# Mutations in a nanobody designed against ribonuclease VapC

The target was ribonuclease VapC from Alphaproteobacteria.

Target sequence: MTISTLVDTNVLIDILGPAEMDARRWSLAALKQTLADGPIVFSAIVWAELSKPSLGEDALARALAWLRPLCEDLPFSAAYPAGSAHNLYRMRGGRRERTLPDFLIGAHALVAGHRLLTRDPARYRSYFPGLNILSPETYPLGDD

Starting nanobody, numbered sequentially like the target: EVQLVESGGGLVQAGGSLRLSCVASGIDISAYFVAWYRQPPGNERDWVATILDSFTMYADSVKGRFTVSRDNAKNTLYLQMNSLEPEDTATYYCWDLLFDIWGQGTLVTVSS

Co-folded model of the target and the binder:
Amino acid sequence: MTISTLVDTNVLIDILGPAEMDARRWSLAALKQTLADGPIVFSAIVWAELSKPSLGEDALARALAWLRPLCEDLPFSAAYPAGSAHNLYRMRGGRRERTLPDFLIGAHALVAGHRLLTRDPARYRSYFPGLNILSPETYPLGDD
Amino acid sequence: EVQLVESGGGLVQAGGSLRLSCVASGIDISAYFVAWYRQPPGNERDWVATILDSFTMYADSVKGRFTVSRDNAKNTLYLQMNSLEPEDTATYYCWDLLFDIWGQGTLVTVSS
């Protein structure tokens, strides 16, 4: 059985730029495991978040080629669930700015039937309870 | 000036081995993301192998046959290619993320 996995921005940042050694080590190990489980998926939202003035799109694609990613547009069917989750977050007193991309990423994974790989699962877990999440909580590195 | 120079290509019989080298100048490859790519005749460049910190990753088509390594003292990236097959015929390139530069390539031809 294969499991498709949509990868959150924070995991890819760990392997592309400066990162704490433990975070990079976890993200690399998790990415290797997800490659063994099935295809890797990038949301258009994640791709947008990886852009930098100093890095061309072709170079970004080359750096990530080893993941053999399937790049997916945001499904229109993910938009309203993301907005609804974001509204619920705000009604519950949520005050963090720039949270809508997380809700779009979570909704994309949920409606497309992908597992989500992230280092920061809390909001995804809270607002998308049906979402299958791979994170340090569910995939801790062993001492070996 | 930043440069990458590949060498070690040539004509080899199927089942044979070659070791490719990529000598870097102007950058320290131990600190940066570097990779091997290859371009078969008439085709696009395909990823072959990546080294980052202590991790190595390989395309499925070369896994178990190719080994990437580096010698930080010589600022050199290596690709050890064993059990070569005719479909491994390509120009091989090293690539650096920091400056988005390629070497000039080294041709590998595997005859049956």
């Amino acid at each position: 059985m294969t499991i498709s996995t949509l990868v959150d921005t924070n995991v890819l940042i760990d392997i592309l730029g400066p990162a704490e050694m433990d975070a990079r080590r976890w993200s690399l190990a998790a990415l290797k495991q997800t490659l063994a489980d099935g295809p890797i998926v990038f949301s258009a939202i994640v791709w947008a978040e990886l852009s930098k003035p100093s890095l061309g799109e072709d170079a970004l694609a080359r750096a990530l080629a080893w993941l053999r990613p399937l790049c997916e547009d945001l499904p229109f069917s993910a938009a309203y669930p993301a907005g609804s989750a974001h509204n619920l977050y705000r009604m519950r007193g949520g005050r963090r700015e720039r949270t809508l991309p997380d809700f779009l990423i979570g909704a994309h994974a949920l409606v497309a039937g992908h597992r989500l790989l992230t280092r920061d699962p809390a909001r995804y877990r809270s607002y998308f309870p049906g979402l299958n999440i791979l994170s340090p909580e569910t995939y801790p590195l062993g001492d070996d | 000036e930043v440069q990458l120079v590949e060498s070690g290509g040539g004509l080899v019989q199927a089942g044979g081995s070659l070791r490719l080298s990529c000598v870097a100048s102007g950058i320290d490859i131990s600190a940066y993301f570097v990779a091997w790519y290859r371009q078969p005749p008439g085709n696009e460049r395909d990823w072959v192998a990546t080294i980052l910190d202590s991790f190595t990753m390989y395309a499925d088509s070369v896994k178990g046959r190719f080994t990437v390594s580096r010698d930080n003292a010589k600022n050199t990236l290596y690709l050890q290619m064993n059990s070569l097959e005719p479909e491994d015929t390509a120009t091989y390139y090293c690539w650096d993320l920091l400056f988005d530069i390629w070497g000039q390539g080294t041709l590998v031809t595997v005859s049956s």

All structures and binding effects described here were computed, and none was measured.

## M57E

Under the M57E mutation, in CDR2, interaction with the target was predicted to be favoured. The starting nanobody, with methionine here, could not be placed on VapC with confidence. In the candidate, E57 lay against the target's L35 and W66 and formed a salt bridge with its R68. Glutamate probably suited the site because its methylene groups can rest on a hydrophobic surface while its carboxylate reaches a nearby cation. This candidate became the parent.

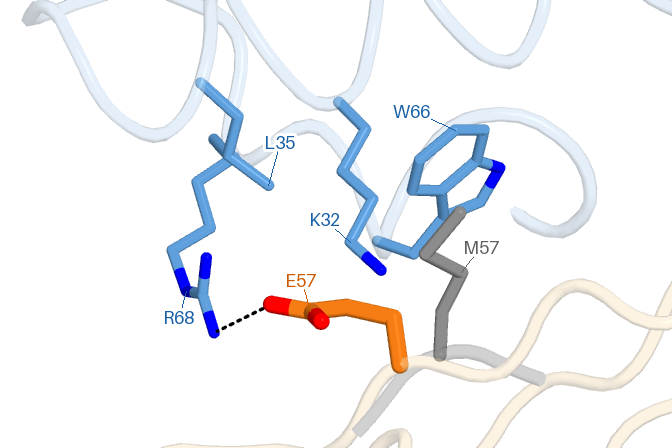
M57E beside target residues K32, L35, W66 and R68, with the old side chain in gray, the new one in orange and the target's residues in blue. Throughout, dashed lines are the polar contacts of just the one model drawn; the discussion ignores those that don't recur across predictions.

## E57D and Y58W

The predicted binding call for E57D with Y58W, both in CDR2, was a large loss. In the parent, E57 had contacted the target's L35, W66 and R68, while the backbone of Y58 had hydrogen-bonded to R68. The candidate had no reliable binding mode. Aspartate keeps the charge but has a shorter reach, and tryptophan adds bulk, so either might have disturbed this region. The parent was retained.

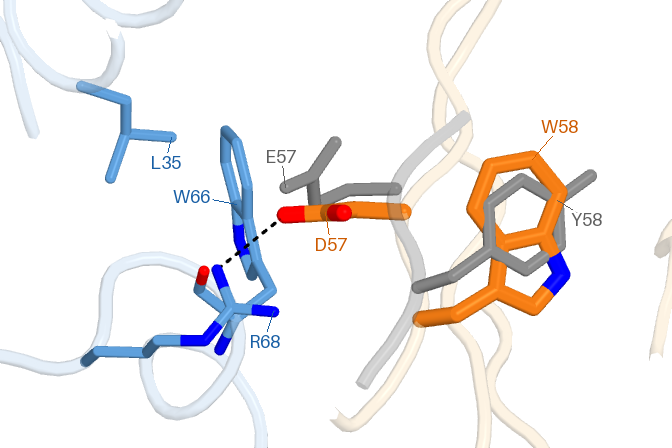
E57D and Y58W, with target residues L35, W66 and R68.

## D28I and F33L

In the presence of the CDR1 mutations D28I and F33L, modelled binding appeared greatly enhanced. Binder position 28 made no consistent contact as either aspartate or isoleucine. F33 had touched the target's A63 and W66, whereas L33 touched only A63. Elsewhere, the binder's Y32 gained contact with target G17, and its D100 lost contact with A59.

The smaller leucine may have let CDR1 settle more comfortably against the target, but neither mutation was tested alone, and the contacts did not readily account for so large a gain. Both were carried forward in the new parent.

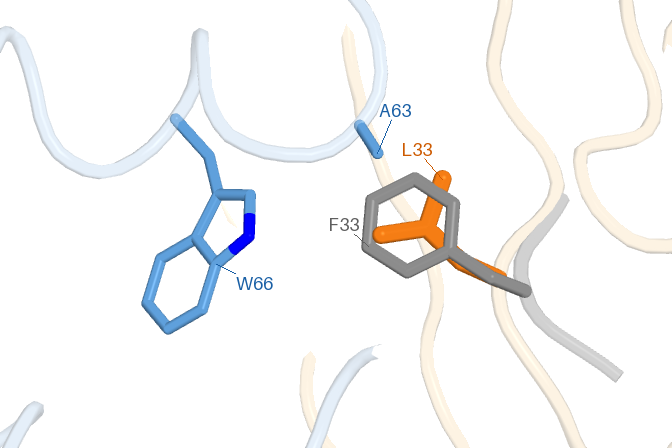
F33L, with target residues A63 and W66.

## L33F and D53S

The model estimated that L33F in CDR1, together with D53S in CDR2, sharply diminished binding. The restored phenylalanine still touched target A63, but the binder's Y32 lost its contact with G17. D53 had formed a salt bridge with the target's R24, whereas the short, neutral serine only grazed A19 and R24. Both the missing charge pair and the bulkier residue at position 33 were plausible causes, and the parent was kept.

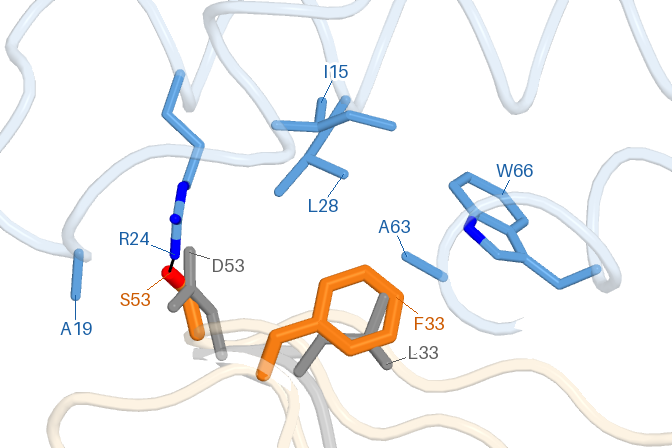
L33F and D53S, with target residues including A19, R24, A63 and W66.

## L52Y and W95E

Introduced into the binder, L52Y in CDR2 and W95E in CDR3 gave a predicted affinity that was severely compromised. L52 had rested against the target's I15 and L28, and W95 against A59, R62 and A63, all of them helical residues. The candidate could not be positioned with confidence. Tyrosine may have been too large for the aliphatic patch, and glutamate lacks the broad face of tryptophan, but their effects could not be separated. Neither was adopted.

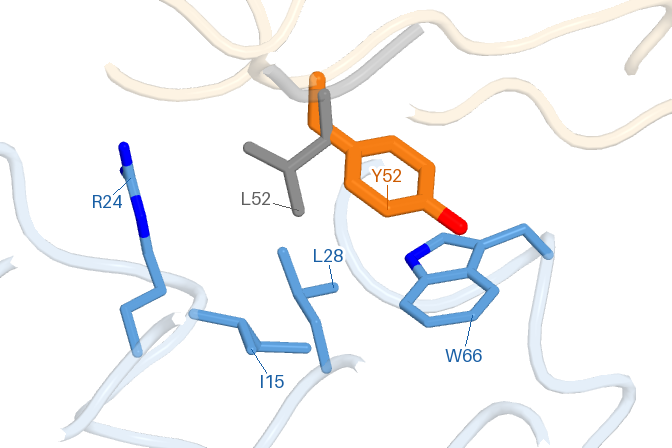
L52Y, with the variant laid onto the parent's pose, beside target residues I15, R24, L28 and W66.

## Y32R and E57M

With Y32R in CDR1 and E57M in CDR2, interaction with the target was predicted to be strongly disfavoured. Y32 had lain against the target's G17, P18 and R24, while arginine found no lasting partner. M57 preserved the contact with target W66 but could not form the salt bridge to R68. The binder's L52 and D100 picked up contacts with R24 and A59, respectively, and its W47 lost one with A65.

The result agreed with the earlier preference for glutamate over methionine, although an arginine introduced near the target's positively charged R24 may also have been costly. The parent was unchanged.

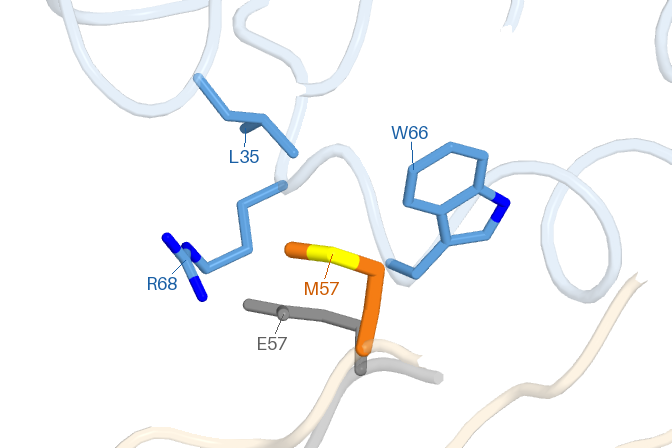
E57M, with target residues L35, W66 and R68.

## W95S

For W95S alone, the computed binding call was a large loss. The CDR3 tryptophan had covered the target's A59, R62 and A63, and with serine the model no longer settled on a credible complex. Two alanines leave a shallow surface that a broad ring can cover, and the arginine between them offers a long side chain to lie against. Serine presumably could do neither. This single mutation showed that the prediction depended heavily on W95, which was retained.

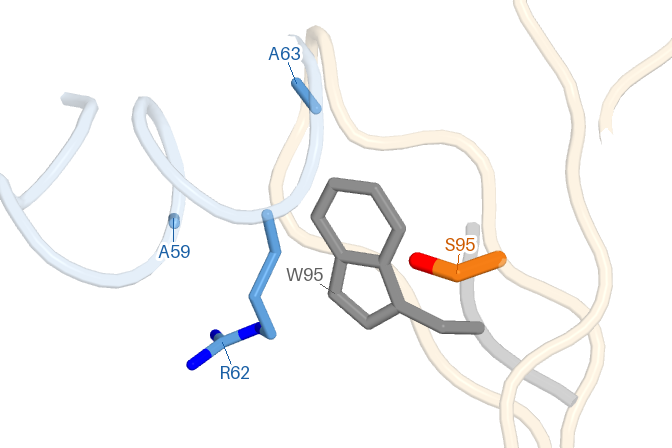
W95S, with target residues A59, R62 and A63.

## Y32H

In the presence of Y32H, predicted binding appeared essentially unaffected. Histidine did not maintain the tyrosine's contacts with the target's G17, P18 and R24, although the binder's L52 gained a contact with R24. The tyrosine therefore seemed to contribute little, or to be easily compensated for. With no clear advantage, the mutation was not carried forward.

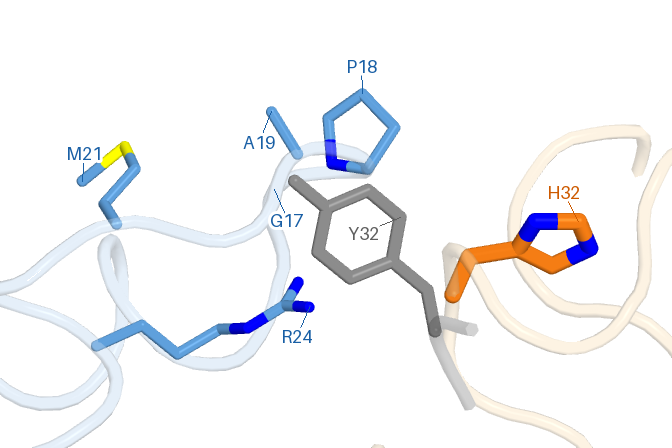
Y32H, with target residues G17, P18, A19, M21 and R24.

## E57Q and W95D

The model estimated that E57Q with W95D greatly diminished binding. In the parent, E57 had touched target W66 and paired with R68, and W95 had covered A59, R62 and A63. No dependable placement was found for the candidate. Because removing the tryptophan had already proved sufficient for such a loss, little could be inferred about neutralising position 57. The parent was kept.

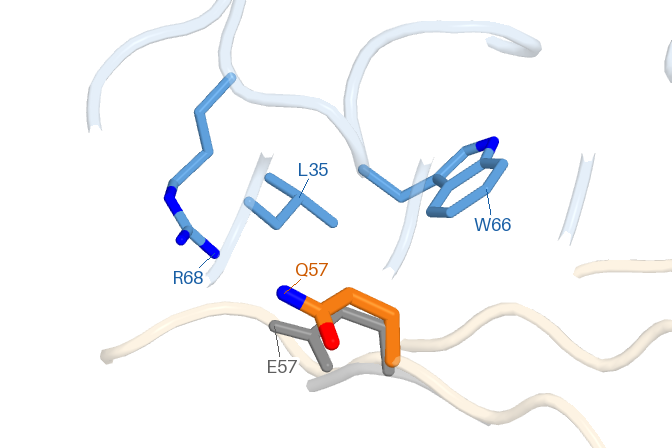
E57Q, with target residues L35, W66 and R68.

## A31D and L52D

Introduced together, A31D in CDR1 and L52D in CDR2 left the predicted affinity badly compromised. A31 had made no consistent contact, whereas D31 formed a hydrogen bond with target A19 between the two backbones. D52 exchanged the leucine's hydrophobic contacts with I15 and L28 for a salt bridge with R24. Meanwhile, the binder's D53 lost its own bridge to R24 and its L33 lost contact with A63, although D100 regained A59.

The new salt bridge thus merely replaced an existing one, and probably did not repay the loss of nonpolar contact, though A31D may have shared the responsibility. Both mutations were discarded.

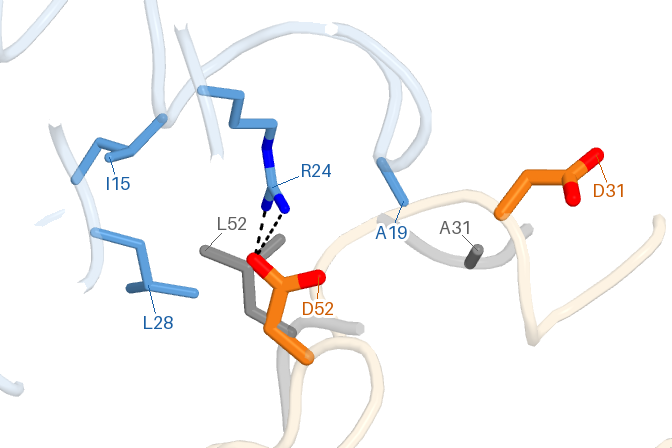
L52D and A31D, with target residues I15, A19, R24 and L28.

## Y32Q and L97I

Under Y32Q in CDR1 and L97I in CDR3, the modelled interaction was heavily disfavoured. Glutamine gave up the tyrosine's contacts with the target's G17, P18 and R24. Isoleucine kept the leucine's contacts with L16 and A63 but no longer reached the target's L55. Since histidine had shed the same contacts at position 32 without penalty, suspicion fell mainly on L97I, whose branching nearer the backbone may have fitted this hydrophobic site less well. That inference was not tested separately, and the parent was retained.

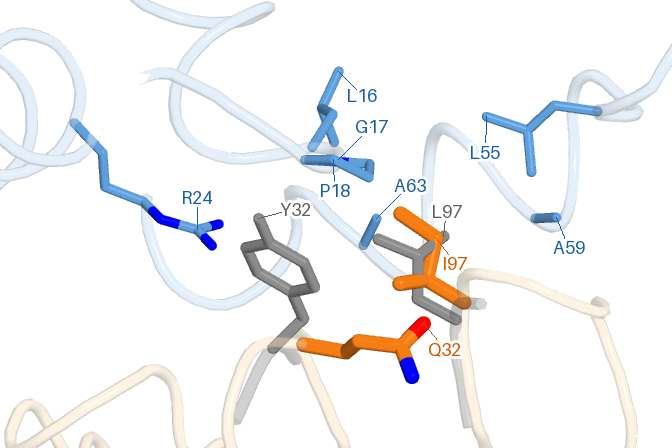
L97I and Y32Q, with target residues including L16, G17, P18, R24, L55 and A63.

## F55L and L98K

The predicted binding call for F55L in CDR2 with L98K in CDR3 was a gain. The binder's F55 had touched target K32 and W66. Leucine kept both contacts and added L28, which the binder's D53 now also touched. Position 98 had no consistent partner before or after. A smaller aliphatic residue may have let CDR2 sit closer to the helix bearing L28, although an indirect effect of the lysine could not be excluded. This candidate became the parent.

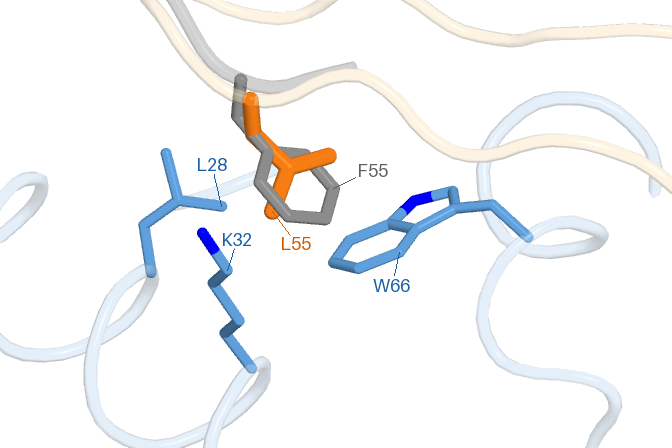
F55L, with target residues L28, K32 and W66.

## A31G

In the presence of A31G, computed binding appeared largely unaffected. In the current parent, the backbone of this CDR1 residue hydrogen-bonded to target R24, and glycine preserved the bond. An interaction made through the main chain would be expected to have little need of the alanine's methyl group. The parent was kept.

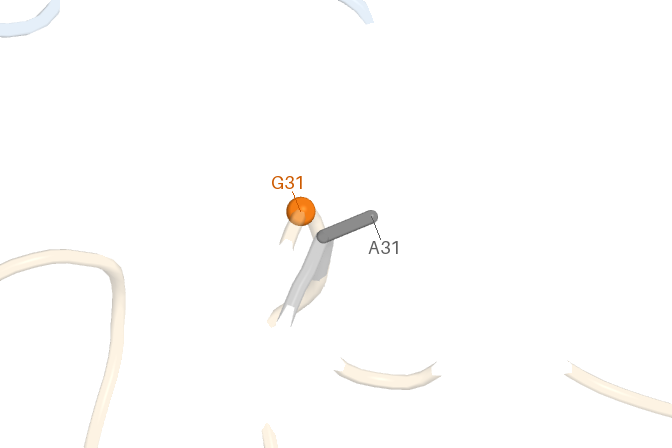
A31G, with no target residue close enough to be drawn.

## S54D

The model estimated that S54D did not appreciably change binding. Neither serine nor aspartate at this CDR2 position engaged the target consistently. Although the neighbouring D53 paired with target R24, the additional negative charge found no partner, and the mutation was not adopted.

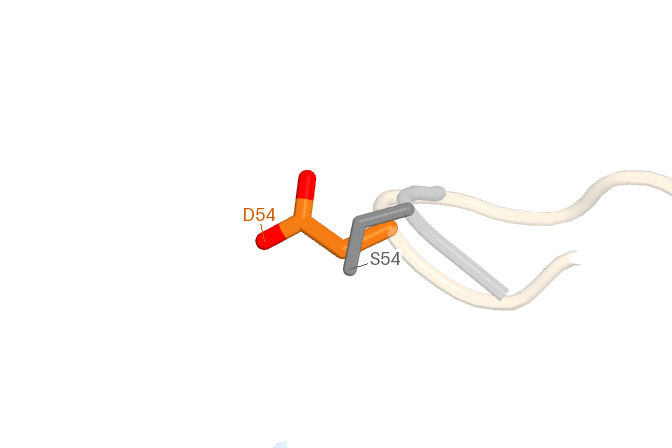
S54D, with no target residue near enough to be shown.

## Y32S

Introduced into the binder, Y32S gave a predicted affinity that was roughly conserved. Serine lost the tyrosine's contacts with the target's G17 and P18. The binder's L52 also lost contact with I15, and its framework K63 came near the like-charged target R68. These changes carried no evident cost, again suggesting that the ring at position 32 was dispensable. The parent was unchanged.

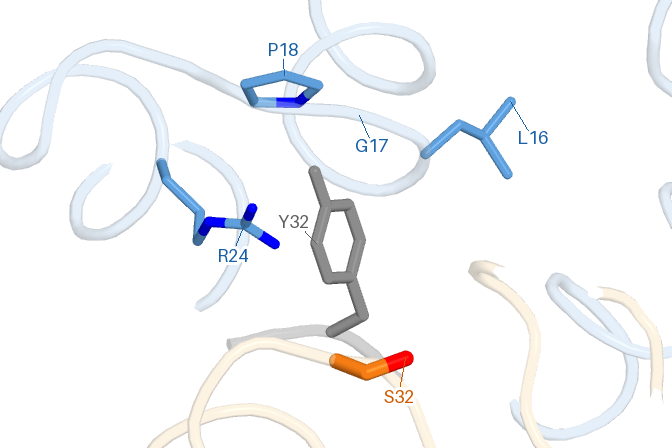
Y32S, with target residues L16, G17, P18 and R24.

## A31G and Y32H

With A31G and Y32H combined, interaction with the target was predicted to be about the same. G31 only brushed target R24, in place of the earlier backbone hydrogen bond, and H32 did not hold the contacts with G17 and P18. Two mutations tolerated separately were thus tolerated together, suggesting that this part of CDR1 was peripheral. The parent was retained.

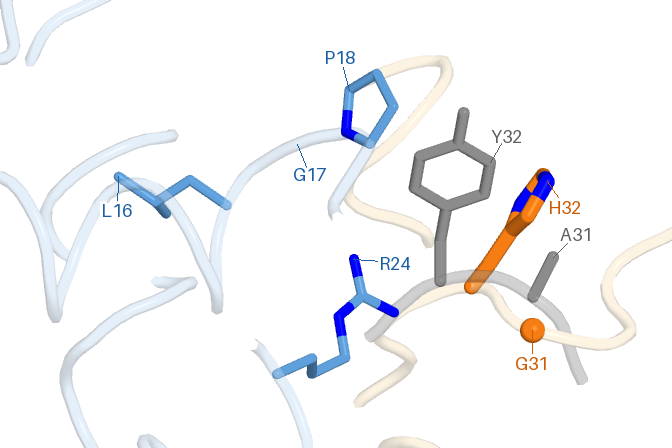
Y32H and A31G, with target residues L16, G17, P18 and R24.

## The resulting design and the preferences of VapC

The best design carried D28I, F33L, F55L, M57E and L98K. Its predicted binding was far better than that of the starting nanobody, and its interface was modelled with confidence.

Final sequence: EVQLVESGGGLVQAGGSLRLSCVASGIIISAYLVAWYRQPPGNERDWVATILDSLTEYADSVKGRFTVSRDNAKNTLYLQMNSLEPEDTATYYCWDLKFDIWGQGTLVTVSS

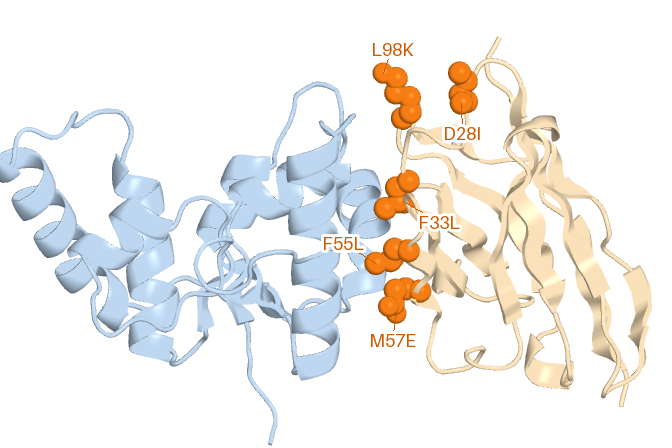
The whole final complex, with the target in pale blue, the binder in pale orange and the side chains that differ from the start as orange spheres.

The predictions favoured a hydrophobic centre on the target's helices. The clearest requirement was the binder's large aromatic W95 over target A59, R62 and A63. The best design surrounded it with leucines: L33 against target A63, L97 against L16, L55 and A63, L52 against I15, R24 and L28, and the binder's L55 against L28, K32 and W66. These preferences were less certain because they came from paired mutations. The framework also took part, although it was never varied, with Y37 and W102 on target R62 and W47 on A65 and W66.

Around this centre, the predictions favoured acidic residues facing the target's arginines. The binder's D53 paired with R24, D100 with R62 and D60 with R68. Glutamate was preferred to methionine at binder position 57, although in the final complex it retained only its contact with W66, so its earlier salt bridge may not have been the whole explanation.

The predictions argued most firmly against small or acidic replacements for W95. More tentatively, they disfavoured tyrosine or aspartate at binder position 52, isoleucine at 97, phenylalanine at 33 and removal of the charge at 53. Glycine at 31, histidine or serine at 32 and aspartate at 54 were tolerated but offered no predicted gain.